Engineer: How does a small helical binder cover a surface where exposed hydrophobic side chains lie among both acidic and basic ones? That is the problem at this site on the ATP-dependent Lon protease from Bifidobacterium parmae.

The target sequence is: MNPIERAAAAAKPDHLEFAEGRAGVTYNRLFGPYVAGASRITVKDPYIRKTHQIRNFVEFLETVFTYTDRADEVHVHLIIASDAEAMDRQLEDFKQVQNMFGQLGIVFTYEFSDTGHDRSIVADTGWRVILGRGLDIYQYYDGNRLNPQVRLQKLRKVKEFEVTYVKKDEAD

The starting minibinder, 71 residues long, is: MTPEERAAIVAEIRDLFREIYRSLNNEEFDLEAAEDTSPEARRERARRILAADQTYEQILELIEELIEANQ

Backbone model:
């Protein structure tokens, strides 16, 4: 069984709660098994506009890259709320993200929608990950480049949050 | 840059990301013991963090190489 198949085999329906200040909670741990081998992923998170939130999304794409090894492209579509004040910088950052990950075979697209308030990740693996806090799960950490928390999720502490894993075919 | 050379760099980037994850997962780096303040534990954590940081810098350099090849 190759590493992607092994990761996917670990996915199961579950509900997890993480206490305030817990460390060792990474996107690889939370999402890896559920996106393993996906070709299409839709992310709903209304608030991907601040610098750290965009960094979180980049880190999510790194997880997707790590857990997918496809000859063809992997498509990741982001649905976010509109915010006119943030939009210019947000669009410029998204263009850079598209260029970076396009080099790696990940096609990032996005749309603005003000009608959805849920926070979820849905993969064509059949998994739906329901997020109580979206991707913005980490407590403040100093943005100084000498701070290893800037680069290493495992060293960050989380805010209190919960996550629920549902197999879509079973939920029907 | 040839398609083969690009694919090799992308594969290298993937392996380097997996190396960072393996180095810092719970089995190799016990974060519950991270509150261990002994000098030995602090040195080991620092060594692992520095190694992961160096690997991440290498990833960034490879991505920049891919971007420059498209210019």
């Amino acid at each position: 069984m190759n590493p992607i198949e092994r990761a996917a085999a670990a996915a199961k329906p579950d509900h997890l709660e993480f206490a305030e200040g817990r460390a060792g909670v990474t996107y690889n741990r939370l999402f890896g098994p559920y996106v393993a081998g996906a070709s299409r992923i839709t992310v709903k998170d209304p608030y991907i506009r601040k610098t750290h939130q965009i960094r979180n999304f980049v880190e999510f794409l790194e997880t997707v890259f790590t857990y997918t090894d496809r000859a063809d492209e992997v498509h990741v579509h982001l649905i976010i709320a509109s915010d006119a004040e943030a939009m210019d910088r947000q669009l410029e950052d998204f263009k850079q993200v598209q260029n970076m990950f396009g080099q790696l075979g990940i096609v990032f697209t996005y749309e603005f929608s003000d009608t959805g308030h849920d926070r979820s990740i849905v993969a064509d693996t059949g998994w739906r990950v329901i997020l109580g806090r979206g991707l913005d799960i980490y407590q403040y950490y100093d943005g100084n480049r000498l701070n290893p928390q800037v680069r290493l999720q495992k060293l960050r502490k989380v805010k209190e949050f919960e996550v629920t894993y549902v197999k879509k075919d079973e939920a029907d | 840059m040839t398609p083969e050379e690009r694919a090799a760099i992308v594969a290298e980037i993937r392996d380097l990301f997996r190396e960072i994850y393996r180095s810092l997962n719970n089995e190799e780096f016990d974060l519950e013991a991270a509150e261990d303040t002994s000098p030995e534990a602090r040195r080991e954590r620092a060594r692992r963090i520095l190694a992961a940081d160096q690997t991440y810098e290498q990833i960034l350099e490879l991505i920049e190489e891919l971007i420059e090849a498209n210019q």

Analyst: It has to bury the hydrophobic groups without stranding the charges. Its first helix lies across target Phe65, a loop passes target Lys154, and its second helix reaches target Leu155, Arg151 and Gln103. All structures and outcomes here are inferred by computation rather than measured.

Engineer: In the first round, how does changing binder tyrosine 56 to valine and isoleucine 67 to histidine affect affinity?

Analyst: It is predicted to fall sharply, so the starting design remains the current lead. On the second helix, Tyr56 hydrogen-bonds to target Glu62 and rests against target Arg151, while Ile67 meets target Gln103. Valine cannot supply that bond, but the variant has no reliable placement on the target, and either change could be responsible.

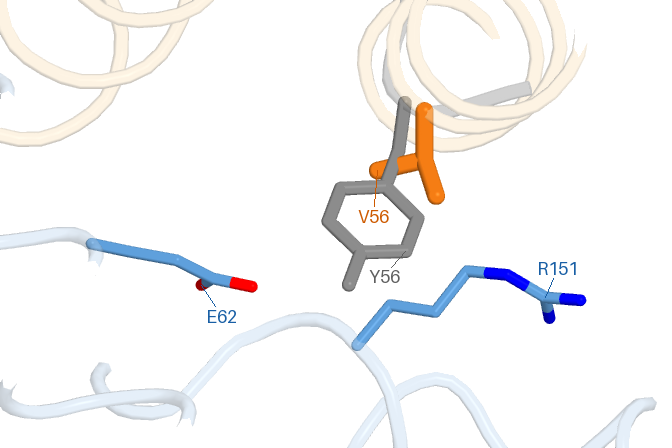
Tyrosine 56 to valine, with the old side chain gray, the new one orange, and target Glu62 and Arg151 blue. Throughout, dashed lines are the polar contacts of just the one model drawn; a bond that most other predictions lack is treated as absent in the text.

Engineer: After tyrosine 56 to lysine and asparagine 70 to alanine, how well does it bind?

Analyst: Better than before, by prediction, and both changes carry forward. Lys56 forms a salt bridge with target Glu62 and still lies along target Arg151, now hydrogen-bonding to its backbone. Near the binder's end, Ala70 gives up a hydrogen bond to target Gln103. Lysine's reach and charge plausibly suit the acid as valine cannot, though its effect is not isolated.

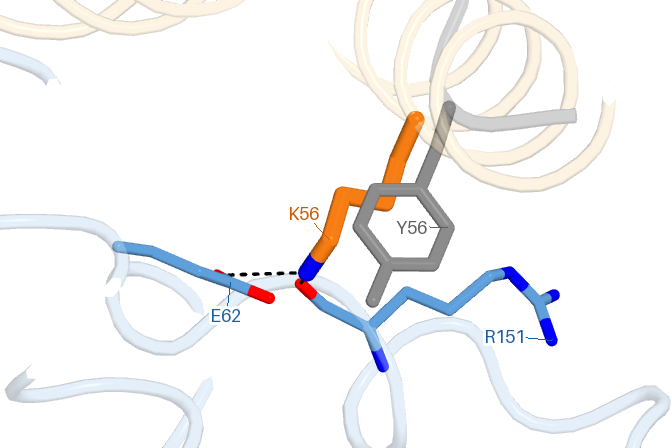
Tyrosine 56 to lysine, beside target Glu62 and Arg151.

Engineer: Would you estimate that phenylalanine 17 to methionine with arginine 18 to lysine strengthens, weakens or preserves binding?

Analyst: Weakens it greatly, by this estimate, so neither is kept. On the first helix, Phe17 presses against target Glu62 and Phe65, and Arg18 hydrogen-bonds to the backbone of target Thr66. The new complex is too uncertain to describe. Losing the flat aromatic ring is one possible cause.

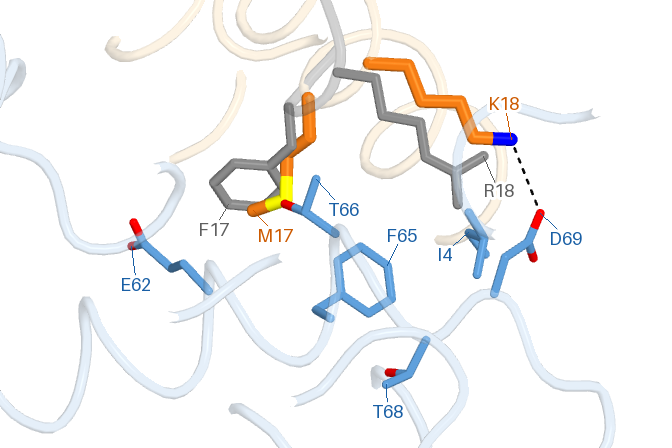
Phenylalanine 17 to methionine and arginine 18 to lysine, near target Glu62, Phe65 and Thr66.

Engineer: What do threonine 37 to glutamine, aspartate 53 to threonine and leucine 60 to aspartate do to affinity?

Analyst: They raise predicted affinity, and this becomes the current lead. Asp60 forms a salt bridge with target Arg151, where leucine had no stable contact. Binder positions 53 and 57 lose their bridges to that arginine, and Thr53 only grazes target Pro148 and Leu152. Loop position 37 stays uninvolved. Position 60 may present an acid at a better angle, but the three changes cannot be separated.

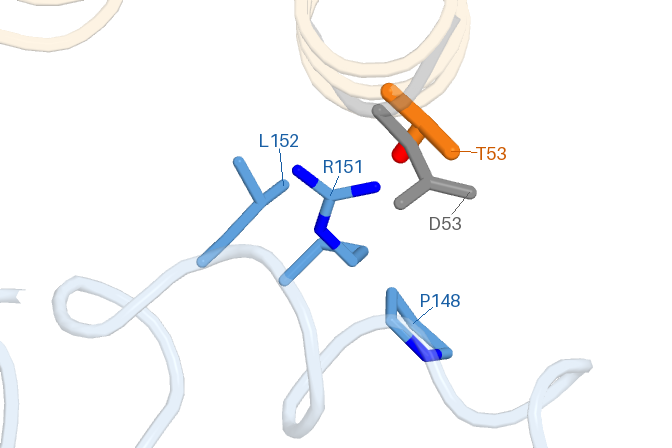
Aspartate 53 to threonine, with target Pro148, Arg151 and Leu152.

Engineer: How well does it bind after tyrosine 21 to aspartate?

Analyst: Better, the prediction says, and the change stays. This first-helix tyrosine simply leans on target Asn28. Aspartate keeps that contact and adds hydrogen bonds to target Asn28 and Tyr67. As the only change, it earns the credit, probably because a small hydrogen-bond acceptor matches these polar groups better than a bulky ring.

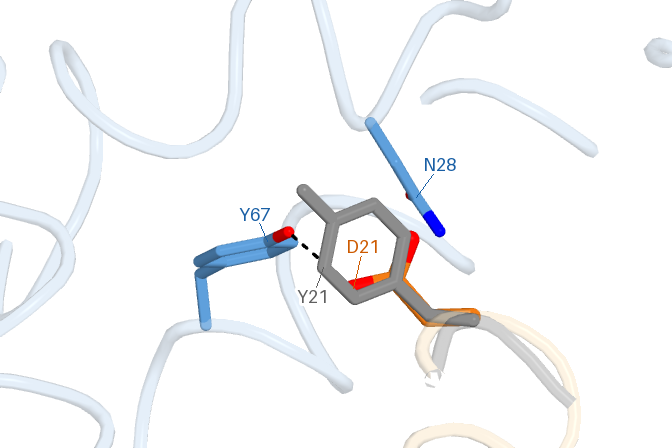
Tyrosine 21 to aspartate, with target Asn28 and Tyr67.

Engineer: What is your estimate for alanine 7 to lysine with arginine 18 to phenylalanine?

Analyst: Binding is preserved, by this estimate, and the current lead stands. Phe18 trades arginine's hydrogen bond for contact with target Pro3, Ile4, Thr66 and Tyr67. The ring suits that largely nonpolar patch, but the trade may be roughly even. Position 7, earlier in the helix, has no lasting contact either way.

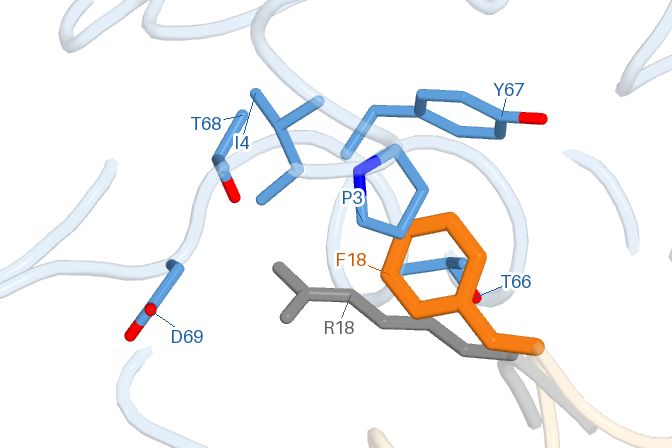
Arginine 18 to phenylalanine, among target Pro3, Ile4, Thr66 and Tyr67.

Engineer: How do glutamate 35 to proline and glutamate 65 to arginine change affinity?

Analyst: They are expected to leave it about unchanged, and neither is adopted. These positions, in the loop and second helix respectively, do not engage the target before or after. A new backbone hydrogen bond between binder Asp21 and target Lys154 brings no evident benefit.

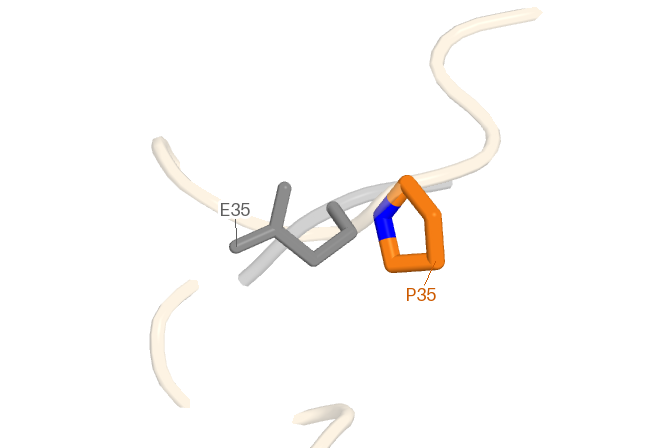
Glutamate 35 to proline, with no target residue close enough to draw.

Engineer: After phenylalanine 29 to alanine, isoleucine 49 to valine and isoleucine 67 to valine, how well does it bind?

Analyst: About as well as before, as modelled, so the current lead holds. Loop residue 29 loses target Lys154. On the second helix, Val49 keeps target Leu155 but loses target Pro148, and residue 67 still only brushes the surface. The lost contacts seem dispensable in this design.

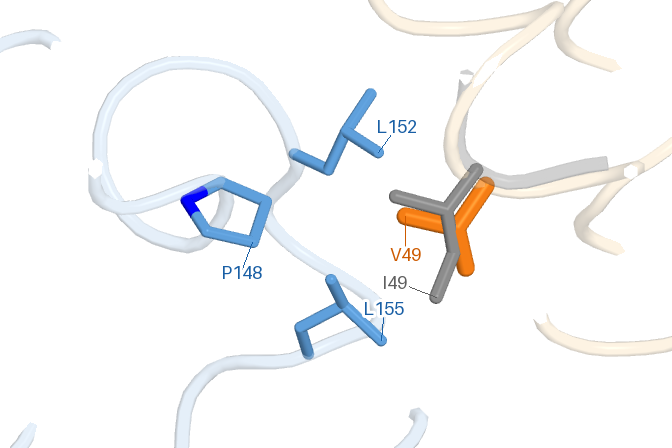
Isoleucine 49 to valine, with target Pro148, Leu152 and Leu155.

Engineer: Does arginine 14 to glutamate with isoleucine 63 to phenylalanine strengthen, weaken or preserve binding?

Analyst: It weakens predicted binding severely, and both are dropped. In the current lead, first-helix Arg14 pairs with target Asp69 and hydrogen-bonds to the backbone of target Phe65 and Thr68. Glutamate finds a salt bridge with target Arg70 but cannot donate those hydrogen bonds, which may explain the loss. Second-helix Phe63 touches target Met100 and Leu104 as isoleucine does, though its bulk could also matter.

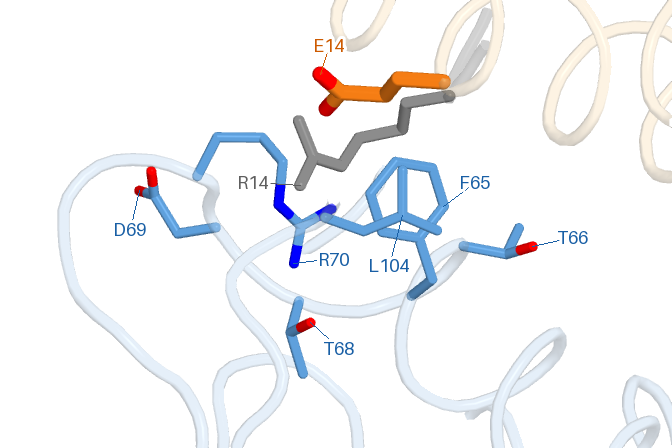
Arginine 14 to glutamate, near target Phe65, Thr68, Asp69 and Arg70.

Engineer: How does affinity respond to phenylalanine 29 to threonine and glutamate 65 to arginine?

Analyst: Computed affinity stays about level, so neither carries forward. Thr29 loses the ring's contact with target Lys154, as alanine does, and binder Arg65 again finds no partner. Binder Lys56 regains its hydrogen bond to the backbone of target Arg151, without a net gain.

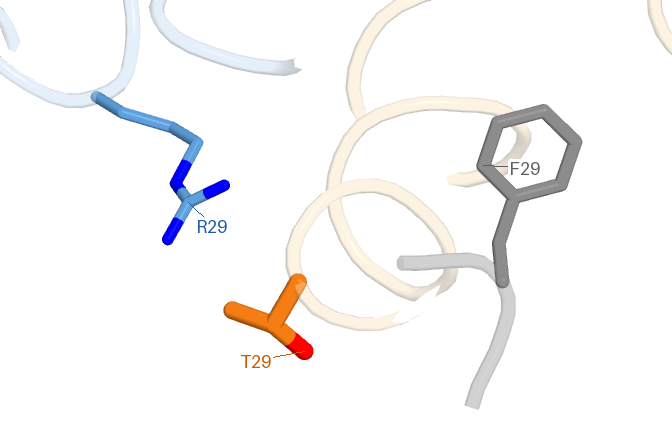
Phenylalanine 29 to threonine near target Arg29, with the old binder overlaid on the new pose.

Engineer: And how well does it bind with isoleucine 67 to valine alone?

Analyst: About as well as before, by prediction, and isoleucine stays. Ile67 skims target Asn99, Met100 and Gln103, whereas valine settles against target Met100. Binder Glu32 also gains a salt bridge to target Lys157. This end of the helix appears to accept either branched side chain.

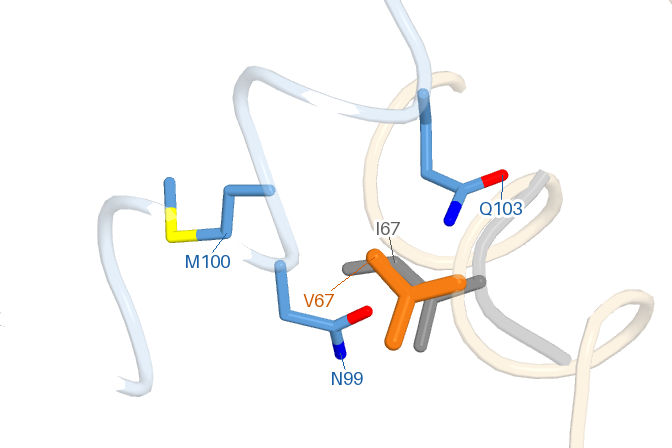
Isoleucine 67 to valine, with target Asn99, Met100 and Gln103.

Engineer: What is your best estimate for isoleucine 13 to valine with glutamate 27 to serine?

Analyst: They preserve binding, by this estimate, and the current lead is unchanged. On the first helix, Val13 still reaches target Phe65, so isoleucine's extra carbon seems unnecessary. Loop position 27 makes no regular contact in either form.

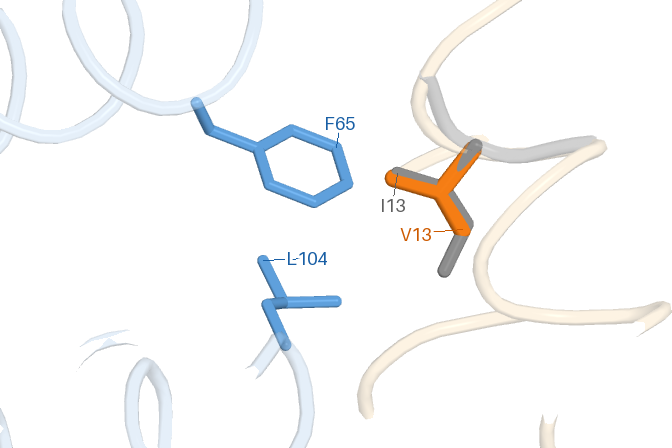
Isoleucine 13 to valine, with target Phe65 and Leu104.

Engineer: How do arginine 18 to phenylalanine and arginine 45 to tryptophan change affinity?

Analyst: They are predicted to raise it, and both join the current lead. Phe18 again swaps its predecessor's hydrogen bond for the patch around target Pro3 and Ile4. On the second helix, Trp45 covers target Leu155, where arginine had no steady partner. In the loop, Leu31 meets target Ala23 and Lys154 as Phe29 lets go, while binder Asp21 loses its bond to target Tyr67. Since the earlier round with Phe18 is neutral, hydrophobic burial by Trp45 is a likely contributor, although the two may act together.

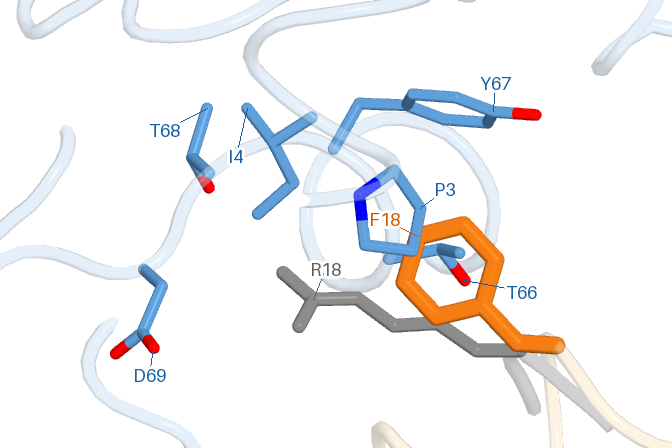
Arginine 18 to phenylalanine, beside target Pro3, Ile4, Thr66 and Tyr67.

Engineer: After glutamate 19 to lysine, alanine 34 to glycine and isoleucine 67 to valine, how well does it bind?

Analyst: Less well, as modelled, so none is kept. First-helix position 19 and loop position 34 have no stable contacts before or after, and residue 67 remains marginal. Yet binder Leu31 loses target Ala23 and Lys154, and binder Glu32 loses its hydrogen bond to the backbone of target Ala23. Glycine may loosen the loop, though the charge reversal could contribute.

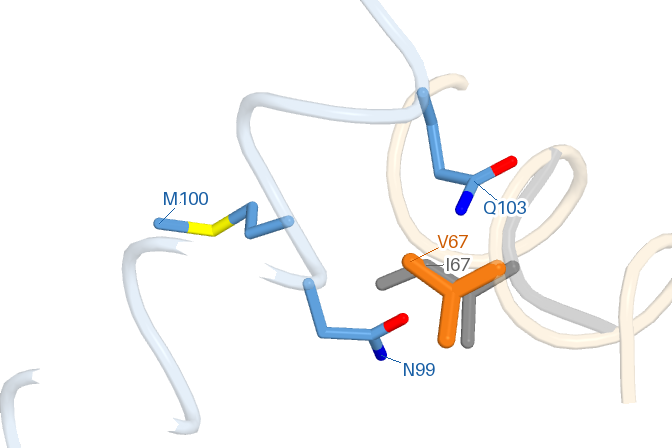
Isoleucine 67 to valine, near target Asn99, Met100 and Gln103.

Engineer: Do isoleucine 13 to valine, phenylalanine 17 to alanine and phenylalanine 18 to leucine strengthen, weaken or preserve binding?

Analyst: They weaken it greatly, by this estimate, and the current lead stays. Ala17 loses target Glu62 and Phe65, and Leu18 loses target Pro3, Ile4 and Tyr67, leaving both with only target Thr66. Binder Trp45 also comes off target Leu155. Val13 keeps its contact and is tolerated in an earlier round, so suspicion falls on the missing rings.

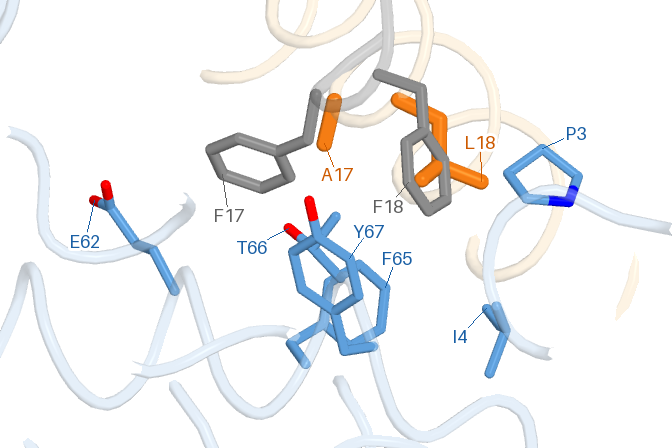
Phenylalanine 18 to leucine and phenylalanine 17 to alanine, with target Pro3, Ile4, Glu62, Phe65, Thr66 and Tyr67.

Engineer: What does phenylalanine 29 to alanine alone do to affinity?

Analyst: It lowers predicted affinity, so Phe29 remains. Neither side chain holds the target here, so direct contacts do not explain it. However, binder Glu32 loses its salt bridge to target Arg22 and its hydrogen bond to target Ala23. The ring, replaceable in earlier rounds, may now support the loop's arrangement.

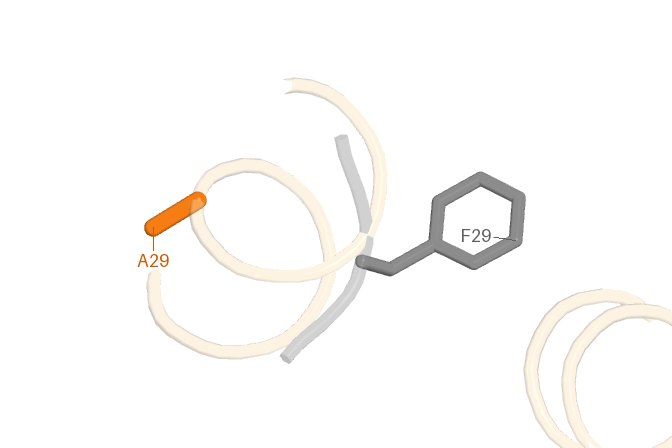
Phenylalanine 29 to alanine, with the old binder overlaid on the new pose and no target residue close enough to draw.

Engineer: After alanine 33 to aspartate and glutamate 57 to aspartate, how well does it bind?

Analyst: Less well, by prediction, and both are discarded. Second-helix Asp57 forms a salt bridge with target Arg151, which glutamate hardly reaches. Loop residue 33 has no partner either way, but binder Leu31 loses target Lys154 and binder Glu32 loses its bond to target Ala23. Disturbing the loop may outweigh the added bridge.

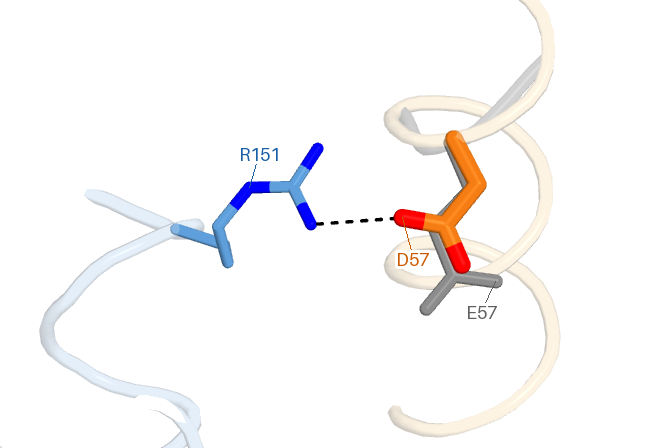
Glutamate 57 to aspartate, beside target Arg151.

Engineer: Which design comes out best overall?

Analyst: The one from round thirteen, predicted to bind far better than the start. It carries Phe18, Asp21, Gln37, Trp45, Thr53, Lys56, Asp60 and Ala70.

Its sequence is: MTPEERAAIVAEIRDLFFEIDRSLNNEEFDLEAAEDQSPEARREWARRILAATQTKEQIDELIEELIEAAQ

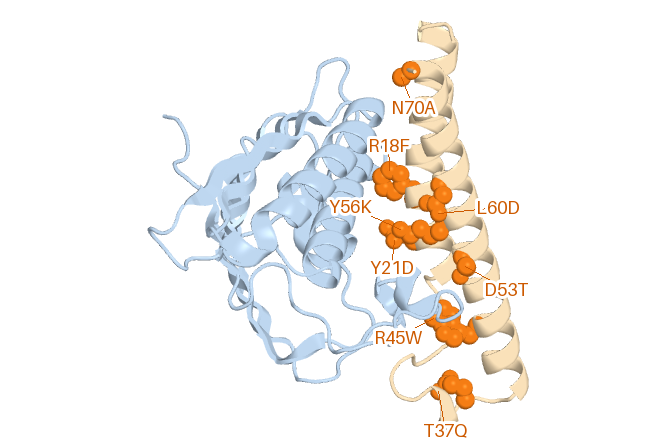
The whole final complex, with the target pale blue, the binder pale orange, and side chains that differ from the start as orange spheres.

Engineer: So what does this target want from a binder?

Analyst: On the first helix, the predictions favor an arginine at 14 for target Asp69 and the nearby backbone, an aromatic ring at 17 against target Phe65, and a small acceptor at 21 for target Asn28. They also favor Phe18 on the patch at target Pro3 and Ile4 when combined with Trp45 over target Leu155. On the second helix, they favor complementary charges, with Lys56 facing target Glu62 and Asp60 facing target Arg151. Among the gains, only Asp21 is isolated as a single change.

Valine appears tolerated at binder positions 13, 49 and 67. The predictions disfavor designs that reverse the charge at 14, remove the ring at 17, or unsettle the loop that holds Leu31 and Glu32 against target Arg22, Ala23 and Lys154, even through a residue with no target contact of its own.